Scientist: The target is an IPExxxVDY family protein from Ekhidna: MKKTKLDGGYSLDFDLIGLVCNKKEYKLAWHLNEAMKISLKKQDDIRISYADNTSILISNYLFETDYLQIELLQNKLVGGGSMKNQLLIPELKQFDFLLKFKDETEELTSENVSAIIKGIPIIEYAMRLNFDTLKSKENLLY

The starting minibinder is: GIQALKSLISKLKRKRNRRRARKFLAATKYAMSEGAAIDAAQLLQTGLNLARRKLYRELKGLPDDDDEDEDEDDEDDDDQ

In silico complex, binder last:
Amino acid sequence: MKKTKLDGGYSLDFDLIGLVCNKKEYKLAWHLNEAMKISLKKQDDIRISYADNTSILISNYLFETDYLQIELLQNKLVGGGSMKNQLLIPELKQFDFLLKFKDETEELTSENVSAIIKGIPIIEYAMRLNFDTLKSKENLLY
Amino acid sequence: GIQALKSLISKLKRKRNRRRARKFLAATKYAMSEGAAIDAAQLLQTGLNLARRKLYRELKGLPDDDDEDEDEDDEDDDDQ
């Protein structure tokens, strides 16, 4: 399709929750699956390429149905050891992971999800994030 | 509140513990800037609890009590 809606009908219409968790991504995914009754599965790293020939790799887990998409994203970029301090969203360095989701049925809300995941012992804190105010928000539009 | 957490952070000698406590300070400030007063209060309390527990363990010479082995770098404070 050559023309798309300028208000970004598919990439700007999601909820974002920040997670403070000092455990590994696979442990967090397992606990999220149990608590939310979903099946996050590790995916190939997401590559975002920029015009200056640089790229970043994003570690992610995905659960997707016809009406629901949930992604668990690690804020620390894959391969960050070679390029120290590389974060997916640098202005949110206090959050170790991001939970990105869109439910077209609107049954799953940020409030519901936050309440569920705050009950998970390995998650030290979870809070709703305001996507529109992020300087690095383009990194979430893949 | 926030001054109490800042005071506790200044007393922590282990870089890993300071970094963890600073994370809650930053998250508290972020929640305040977003008008999320309940989140800010909860983050601050969590940070205070963490900082007090870590300080107690440092003063007693005890090892850290969490399995946080995935912190890849115990980098110093030259993060400018």
């Amino acid at each position: 399709m050559k023309k798309t809606k300028l208000d970004g009908g598919y990439s700007l219409d999601f909820d974002l929750i920040g997670l403070v968790c000092n455990k590994k991504e696979y442990k967090l995914a397992w606990h999220l699956n149990e608590a939310m009754k979903i099946s996050l599965k590790k995916q190939d790293d997401i590559r975002i390429s920029y015009a200056d020939n640089t790229s970043i790799l994003i570690s992610n887990y995905l659960f997707e149905t016809d009406y629901l998409q949930i992604e668990l994203l690690q804020n620390k970029l894959v391969g960050g050891g070679s390029m120290k301090n590389q974060l997916l969203i640098p202005e949110l360095k206090q959050f170790d992971f991001l939970l990105k989701f869109k439910d077209e049925t609107e049954e799953l809300t940020s409030e519901n999800v936050s309440a569920i995941i705050k009950g998970i012992p390995i998650i030290e804190y979870a809070m709703r994030l305001n996507f529109d105010t992020l300087k690095s928000k383009e990194n979430l539009l893949y | 509140g926030i001054q109490a957490l800042k005071s506790l952070i200044s007393k922590l000698k282990r870089k890993r513990n300071r970094r963890r406590a600073r994370k809650f300070l930053a998250a508290t400030k972020y929640a305040m800037s977003e008008g999320a007063a309940i989140d800010a209060a909860q983050l601050l309390q969590t940070g205070l609890n963490l900082a007090r527990r870590k300080l107690y363990r440092e003063l007693k010479g005890l090892p850290d009590d969490d399995d946080e082995d995935e912190d890849e770098d115990d980098e110093d404070d030259d993060d400018q």

Colleague: All structures and binding changes here are computed predictions, not laboratory measurements.

Scientist: Take K29R/T46I. Binder Lys29, on helix 2, has no stable contact, and Thr46, on helix 3, grazes target Glu124. True or false: predicted binding changes very little.

Colleague: False; it improves, making this variant the incumbent. Ile46 rests against target Tyr125, while Arg29 stays unengaged. A hydrophobic side chain meeting an aromatic ring plausibly helps, though neither mutation is tested alone.

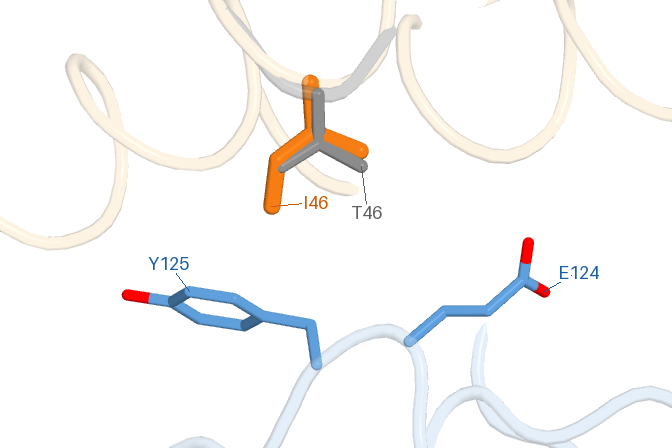
T46I near target Glu124 and Tyr125, with the old side chain gray, the new one orange and target residues blue. Dashes in these pictures mark polar contacts in a single prediction; the text counts only contacts that most of the models share.

Scientist: Binder Leu43, on helix 3, also touches target Tyr125. Does L43A improve predicted binding?

Colleague: Yes, and it joins the incumbent. Ala43 keeps that contact, binder Ala27 gains it, and binder Glu34 reaches target Met127. Binder Asp39 trades its earlier Tyr125 contacts for a backbone hydrogen bond, while binder Gln42 loses its bond to that tyrosine. The smaller side chain probably lets both helices settle closer.

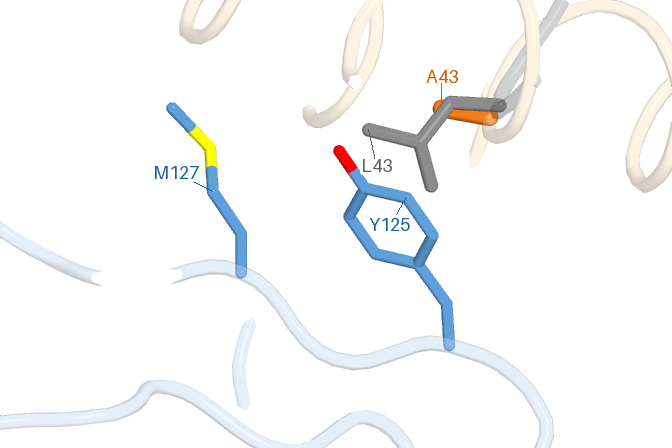
L43A near target Tyr125 and Met127.

Scientist: Binder Ala31, on helix 2, sits against target Met127; Glu70, in the binder's acidic tail, touches target Asn22 and forms a salt bridge with target Lys23. Would A31G/E70I be a step backward?

Colleague: Yes, predicted binding worsens greatly, with no reliable placement on the target. Glycine may loosen the helix and isoleucine removes a charge, but their effects can't be separated.

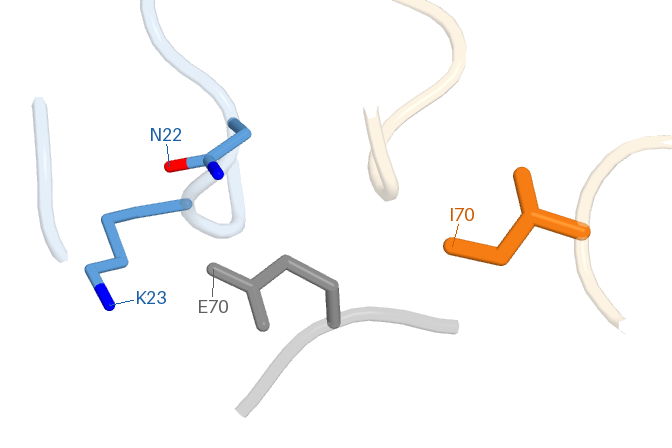
E70I overlaid on the earlier pose, near target Asn22 and Lys23.

Scientist: Binder Ala27, on helix 2, nestles against target Gln94 and Tyr125. Does A27H outperform the incumbent?

Colleague: No, it is predicted to underperform badly. Histidine adds contacts with target Val20 and Phe95 and a hydrogen bond to Gln94's backbone. However, binder Lys23 and Phe24 lose target Val20, and binder Tyr30 loses target Leu129. The ring seems to make its own contacts by displacing its neighbors.

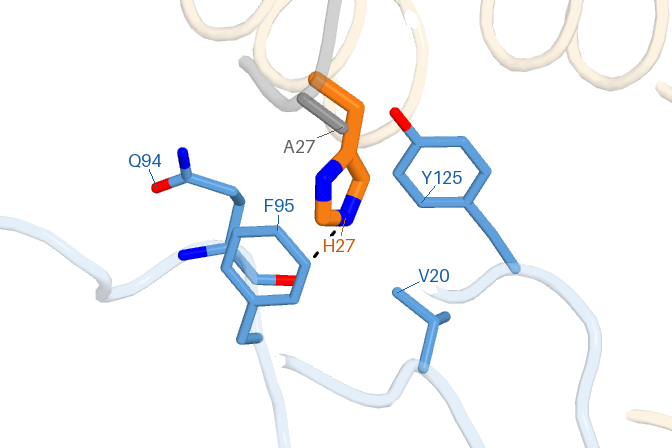
A27H among target Val20, Gln94, Phe95 and Tyr125.

Scientist: In the binder's tail, Asp69 forms a salt bridge with target Lys27. True or false: D69T changes predicted binding very little.

Colleague: True, so the incumbent stays. Thr69 has no lasting partner, suggesting the bridge is worth little, as is common for charge pairs exposed to water.

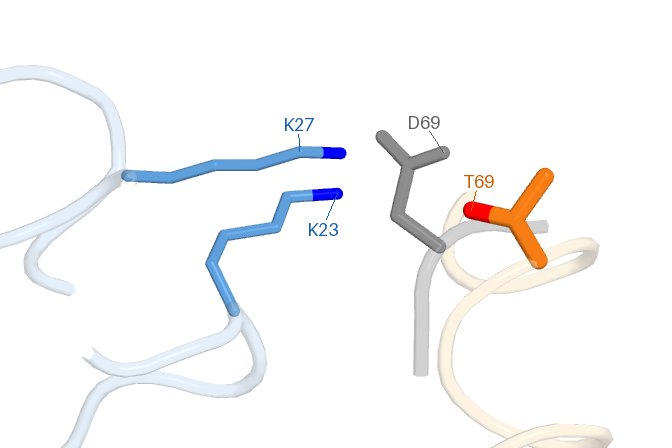
D69T near target Lys23 and Lys27.

Scientist: Does E70D, shortening the binder residue that meets target Asn22 and Lys23, improve binding?

Colleague: No, the prediction is roughly neutral. Asp70 loses the salt bridge and only brushes Asn22. Binder Asp67 gains a backbone hydrogen bond with target Lys23, and binder Asp69 meets target Lys24, perhaps compensating.

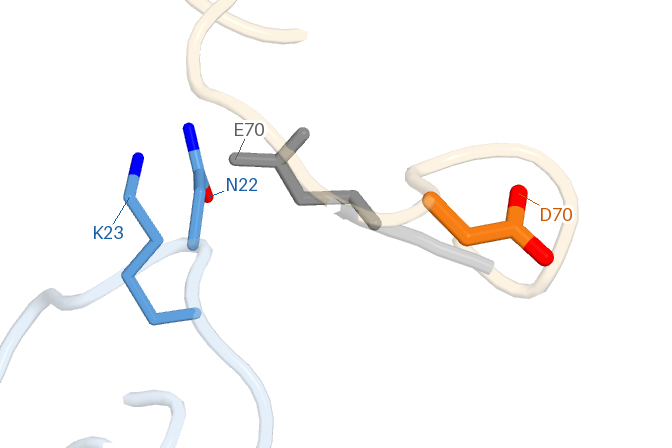
E70D beside target Asn22 and Lys23.

Scientist: Would D69W, replacing the binder's partner for target Lys27 with a large aromatic, be a setback?

Colleague: No, predicted binding stands still. Trp69 finds no stable contact, and binder Glu70 slips off target Asn22. Apparently no hydrophobic pocket awaits the ring.

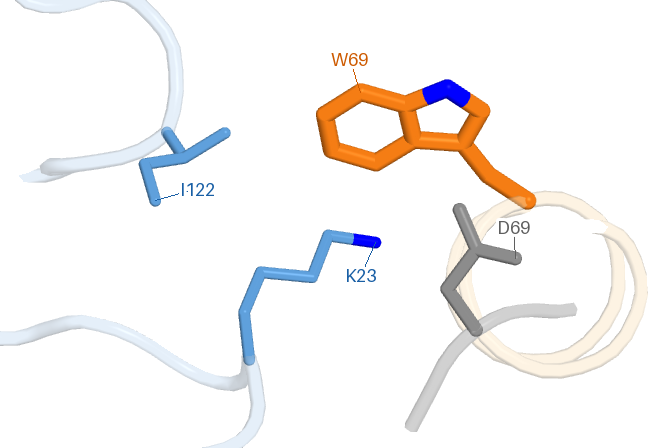
D69W near target Lys23 and Ile122, with the old binder overlaid on the new pose.

Scientist: Binder Glu34, on helix 2, and Asp39, on helix 3, both touch target Met127, and Asp39 has that backbone bond with target Tyr125. Does E34K/D39I outperform the incumbent?

Colleague: No, it is predicted to fall far short, with no dependable docking. Reversing one charge and removing another may disturb the fit around Met127, but either mutation could be responsible.

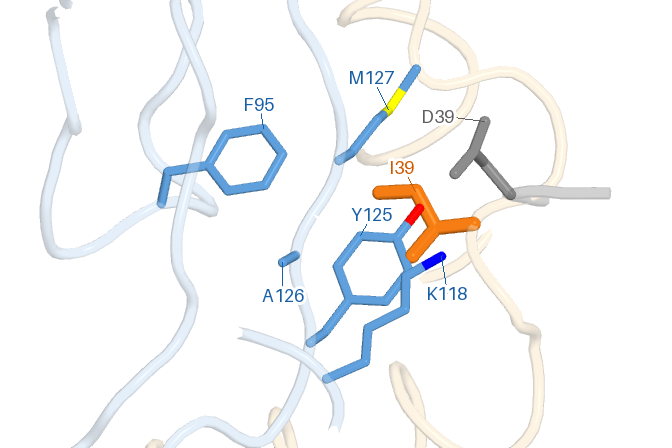
D39I overlaid on the earlier pose, near target Lys118, Tyr125 and Met127.

Scientist: Binder Phe24, on helix 2, lies against target Val20 and Glu124. True or false: F24R makes little difference.

Colleague: False; predicted binding deteriorates sharply, and the binder's placement becomes uncertain. Although arginine could in principle pair with Glu124, it is probably a poor cover for hydrophobic Val20.

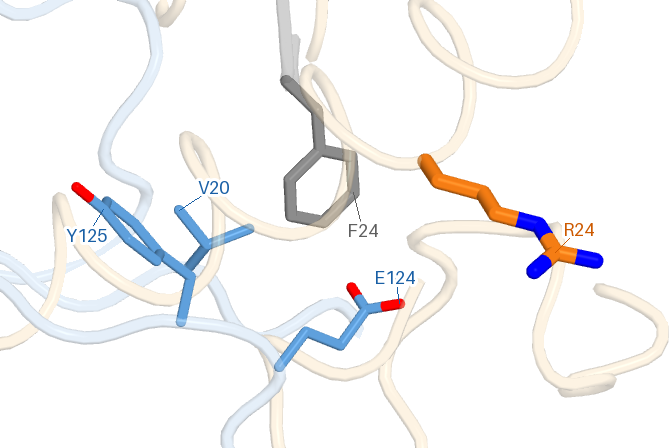
F24R overlaid on the earlier pose, near target Val20, Glu124 and Tyr125.

Scientist: Binder Ala31 contacts target Met127, while Asp73 in the tail skims target Lys76 and Gly81. Does A31K/D73S improve binding?

Colleague: No, it makes predicted binding far worse, leaving no convincing complex. Crowding a long, charged lysine against Met127 is a plausible cause, though the tail mutation may contribute.

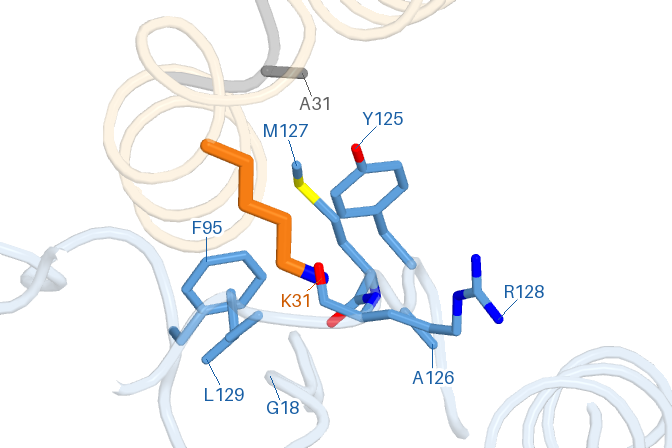
A31K overlaid on the earlier pose, near target Phe95, Met127 and Leu129.

Scientist: Binder Ala43 touches target Tyr125, and Asp73 has only those glancing contacts. Would A43L/D73E be a step backward?

Colleague: Yes, predicted binding worsens, despite a salt bridge from Glu73 to target Lys76. Leu43 still touches Tyr125, but binder Asp39 and Gln42 revert to their old bonds, and binder Ala27 and Glu34 lose their added contacts. Leucine likely props the helices away again.

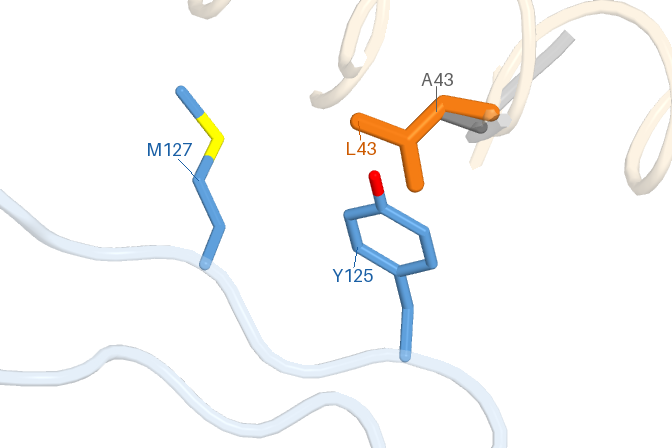
A43L beside target Tyr125 and Met127.

Scientist: Does A31L alone, enlarging the binder's alanine against target Met127, outperform the incumbent?

Colleague: No, it underperforms severely in the prediction, with no trustworthy binding arrangement. Leucine suits methionine chemically, so the likely problem is space.

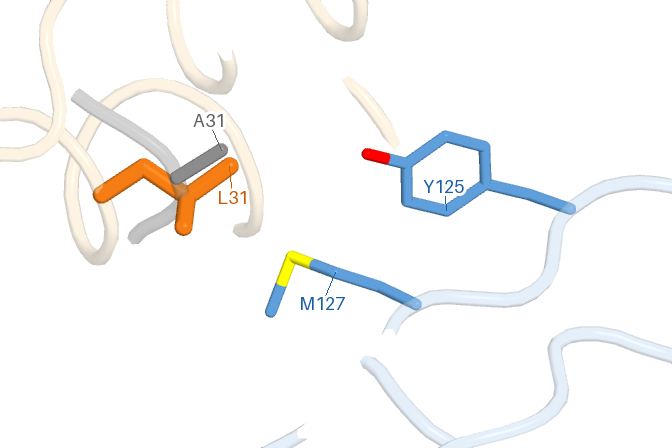
A31L near target Tyr125 and Met127.

Scientist: A43L/Q45E changes the binder's alanine at target Tyr125 and Gln45, a helix 3 residue without a regular partner. True or false: binding hardly changes.

Colleague: False; predicted binding deteriorates. Glu45 remains unengaged, while Leu43 meets Tyr125 with the same surrounding shifts as before. That repetition points toward leucine.

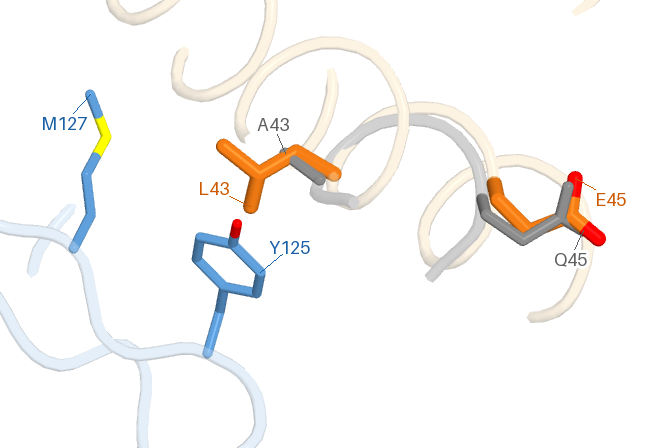
A43L/Q45E with target Tyr125 and Met127.

Scientist: Back to binder Ala27, against target Gln94 and Tyr125. Does A27V improve binding?

Colleague: No, it is predicted to be about neutral. Valine adds target Phe95, and binder Ala26 and Tyr30 gain backbone-mediated hydrogen bonds with target Gln94 and Asn130, respectively. Meanwhile, binder Glu34 loses target Met127, and binder Asp39 and Ala43 lose Tyr125. Modest bulk seems tolerable, with gains offsetting losses, and the incumbent keeps alanine.

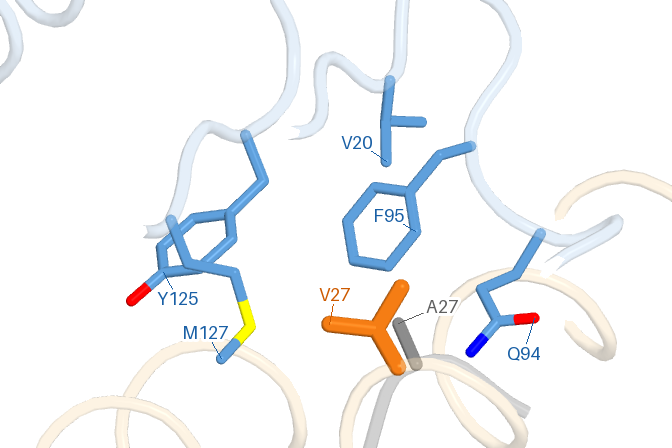
A27V among target Gln94, Phe95 and Tyr125.

Scientist: Binder Ala26, on helix 2, just reaches target Gln94. Would A26Q set the binder back?

Colleague: No, predicted binding holds level. Gln26 extends to target Lys93, probably too peripheral a contact to matter.

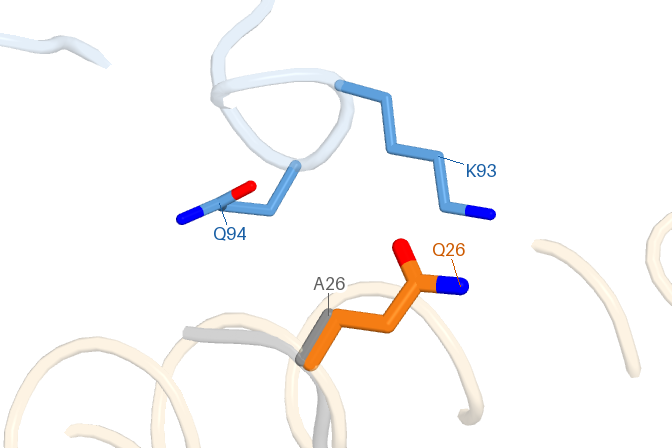
A26Q near target Lys93 and Gln94.

Scientist: In the binder's tail, Glu75 grazes target Lys84 and Asp79 has no persistent contact. Does E75N/D79H outperform the incumbent?

Colleague: No, predicted binding is far poorer, with no well-defined placement. Losing negative charge might matter, but these sparse contacts don't explain the result.

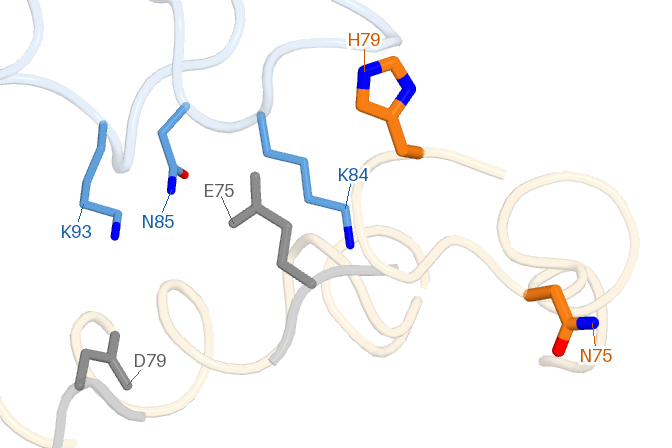
E75N/D79H overlaid on the earlier pose, with target Lys84, Asn85 and Lys93.

Scientist: E70Q neutralizes the binder glutamate that touches target Asn22 and pairs with target Lys23. True or false: predicted binding changes very little.

Colleague: True. Gln70 keeps Asn22, adds target Phe97 and hydrogen-bonds to the backbone of target Lys23, while binder Asp69 meets target Lys24. These may substitute for the salt bridge.

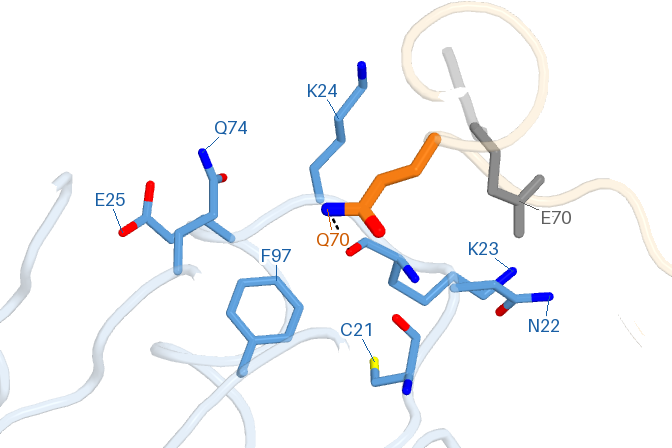
E70Q near target Asn22, Lys23, Lys24 and Phe97.

Scientist: Which design is best overall?

Colleague: The incumbent, K29R/L43A/T46I, has a confidently modelled interface and is predicted to bind far better than the start: GIQALKSLISKLKRKRNRRRARKFLAATRYAMSEGAAIDAAQALQIGLNLARRKLYRELKGLPDDDDEDEDEDDEDDDDQ

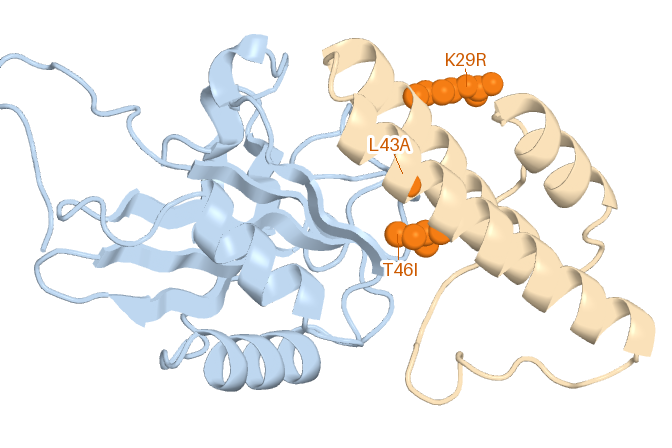
The final complex, with the target pale blue, the binder pale orange and the K29R/L43A/T46I side chains as orange spheres.

Scientist: What does this target want from a binder?

Colleague: The predictions favor two helices fitted closely over target Val20, Gln94, Tyr125 and Met127. On the binder, that means small residues at 27, 31 and 43, ideally alanine, though valine is tolerated at 27. Larger hydrophobic side chains surround them: Phe24, Tyr30 and Ile46. Binder Arg20 and Lys23 add salt bridges to target Glu124 and Asp96, although they, like Tyr30, go untested.

Avoid bulk at the binder's three small positions and arginine at 24. Keep the Glu34/Asp39 and Glu75/Asp79 pairs, whose individual roles remain unresolved. Binder positions 69 and 70 are forgiving: either can give up its salt bridge with little predicted cost.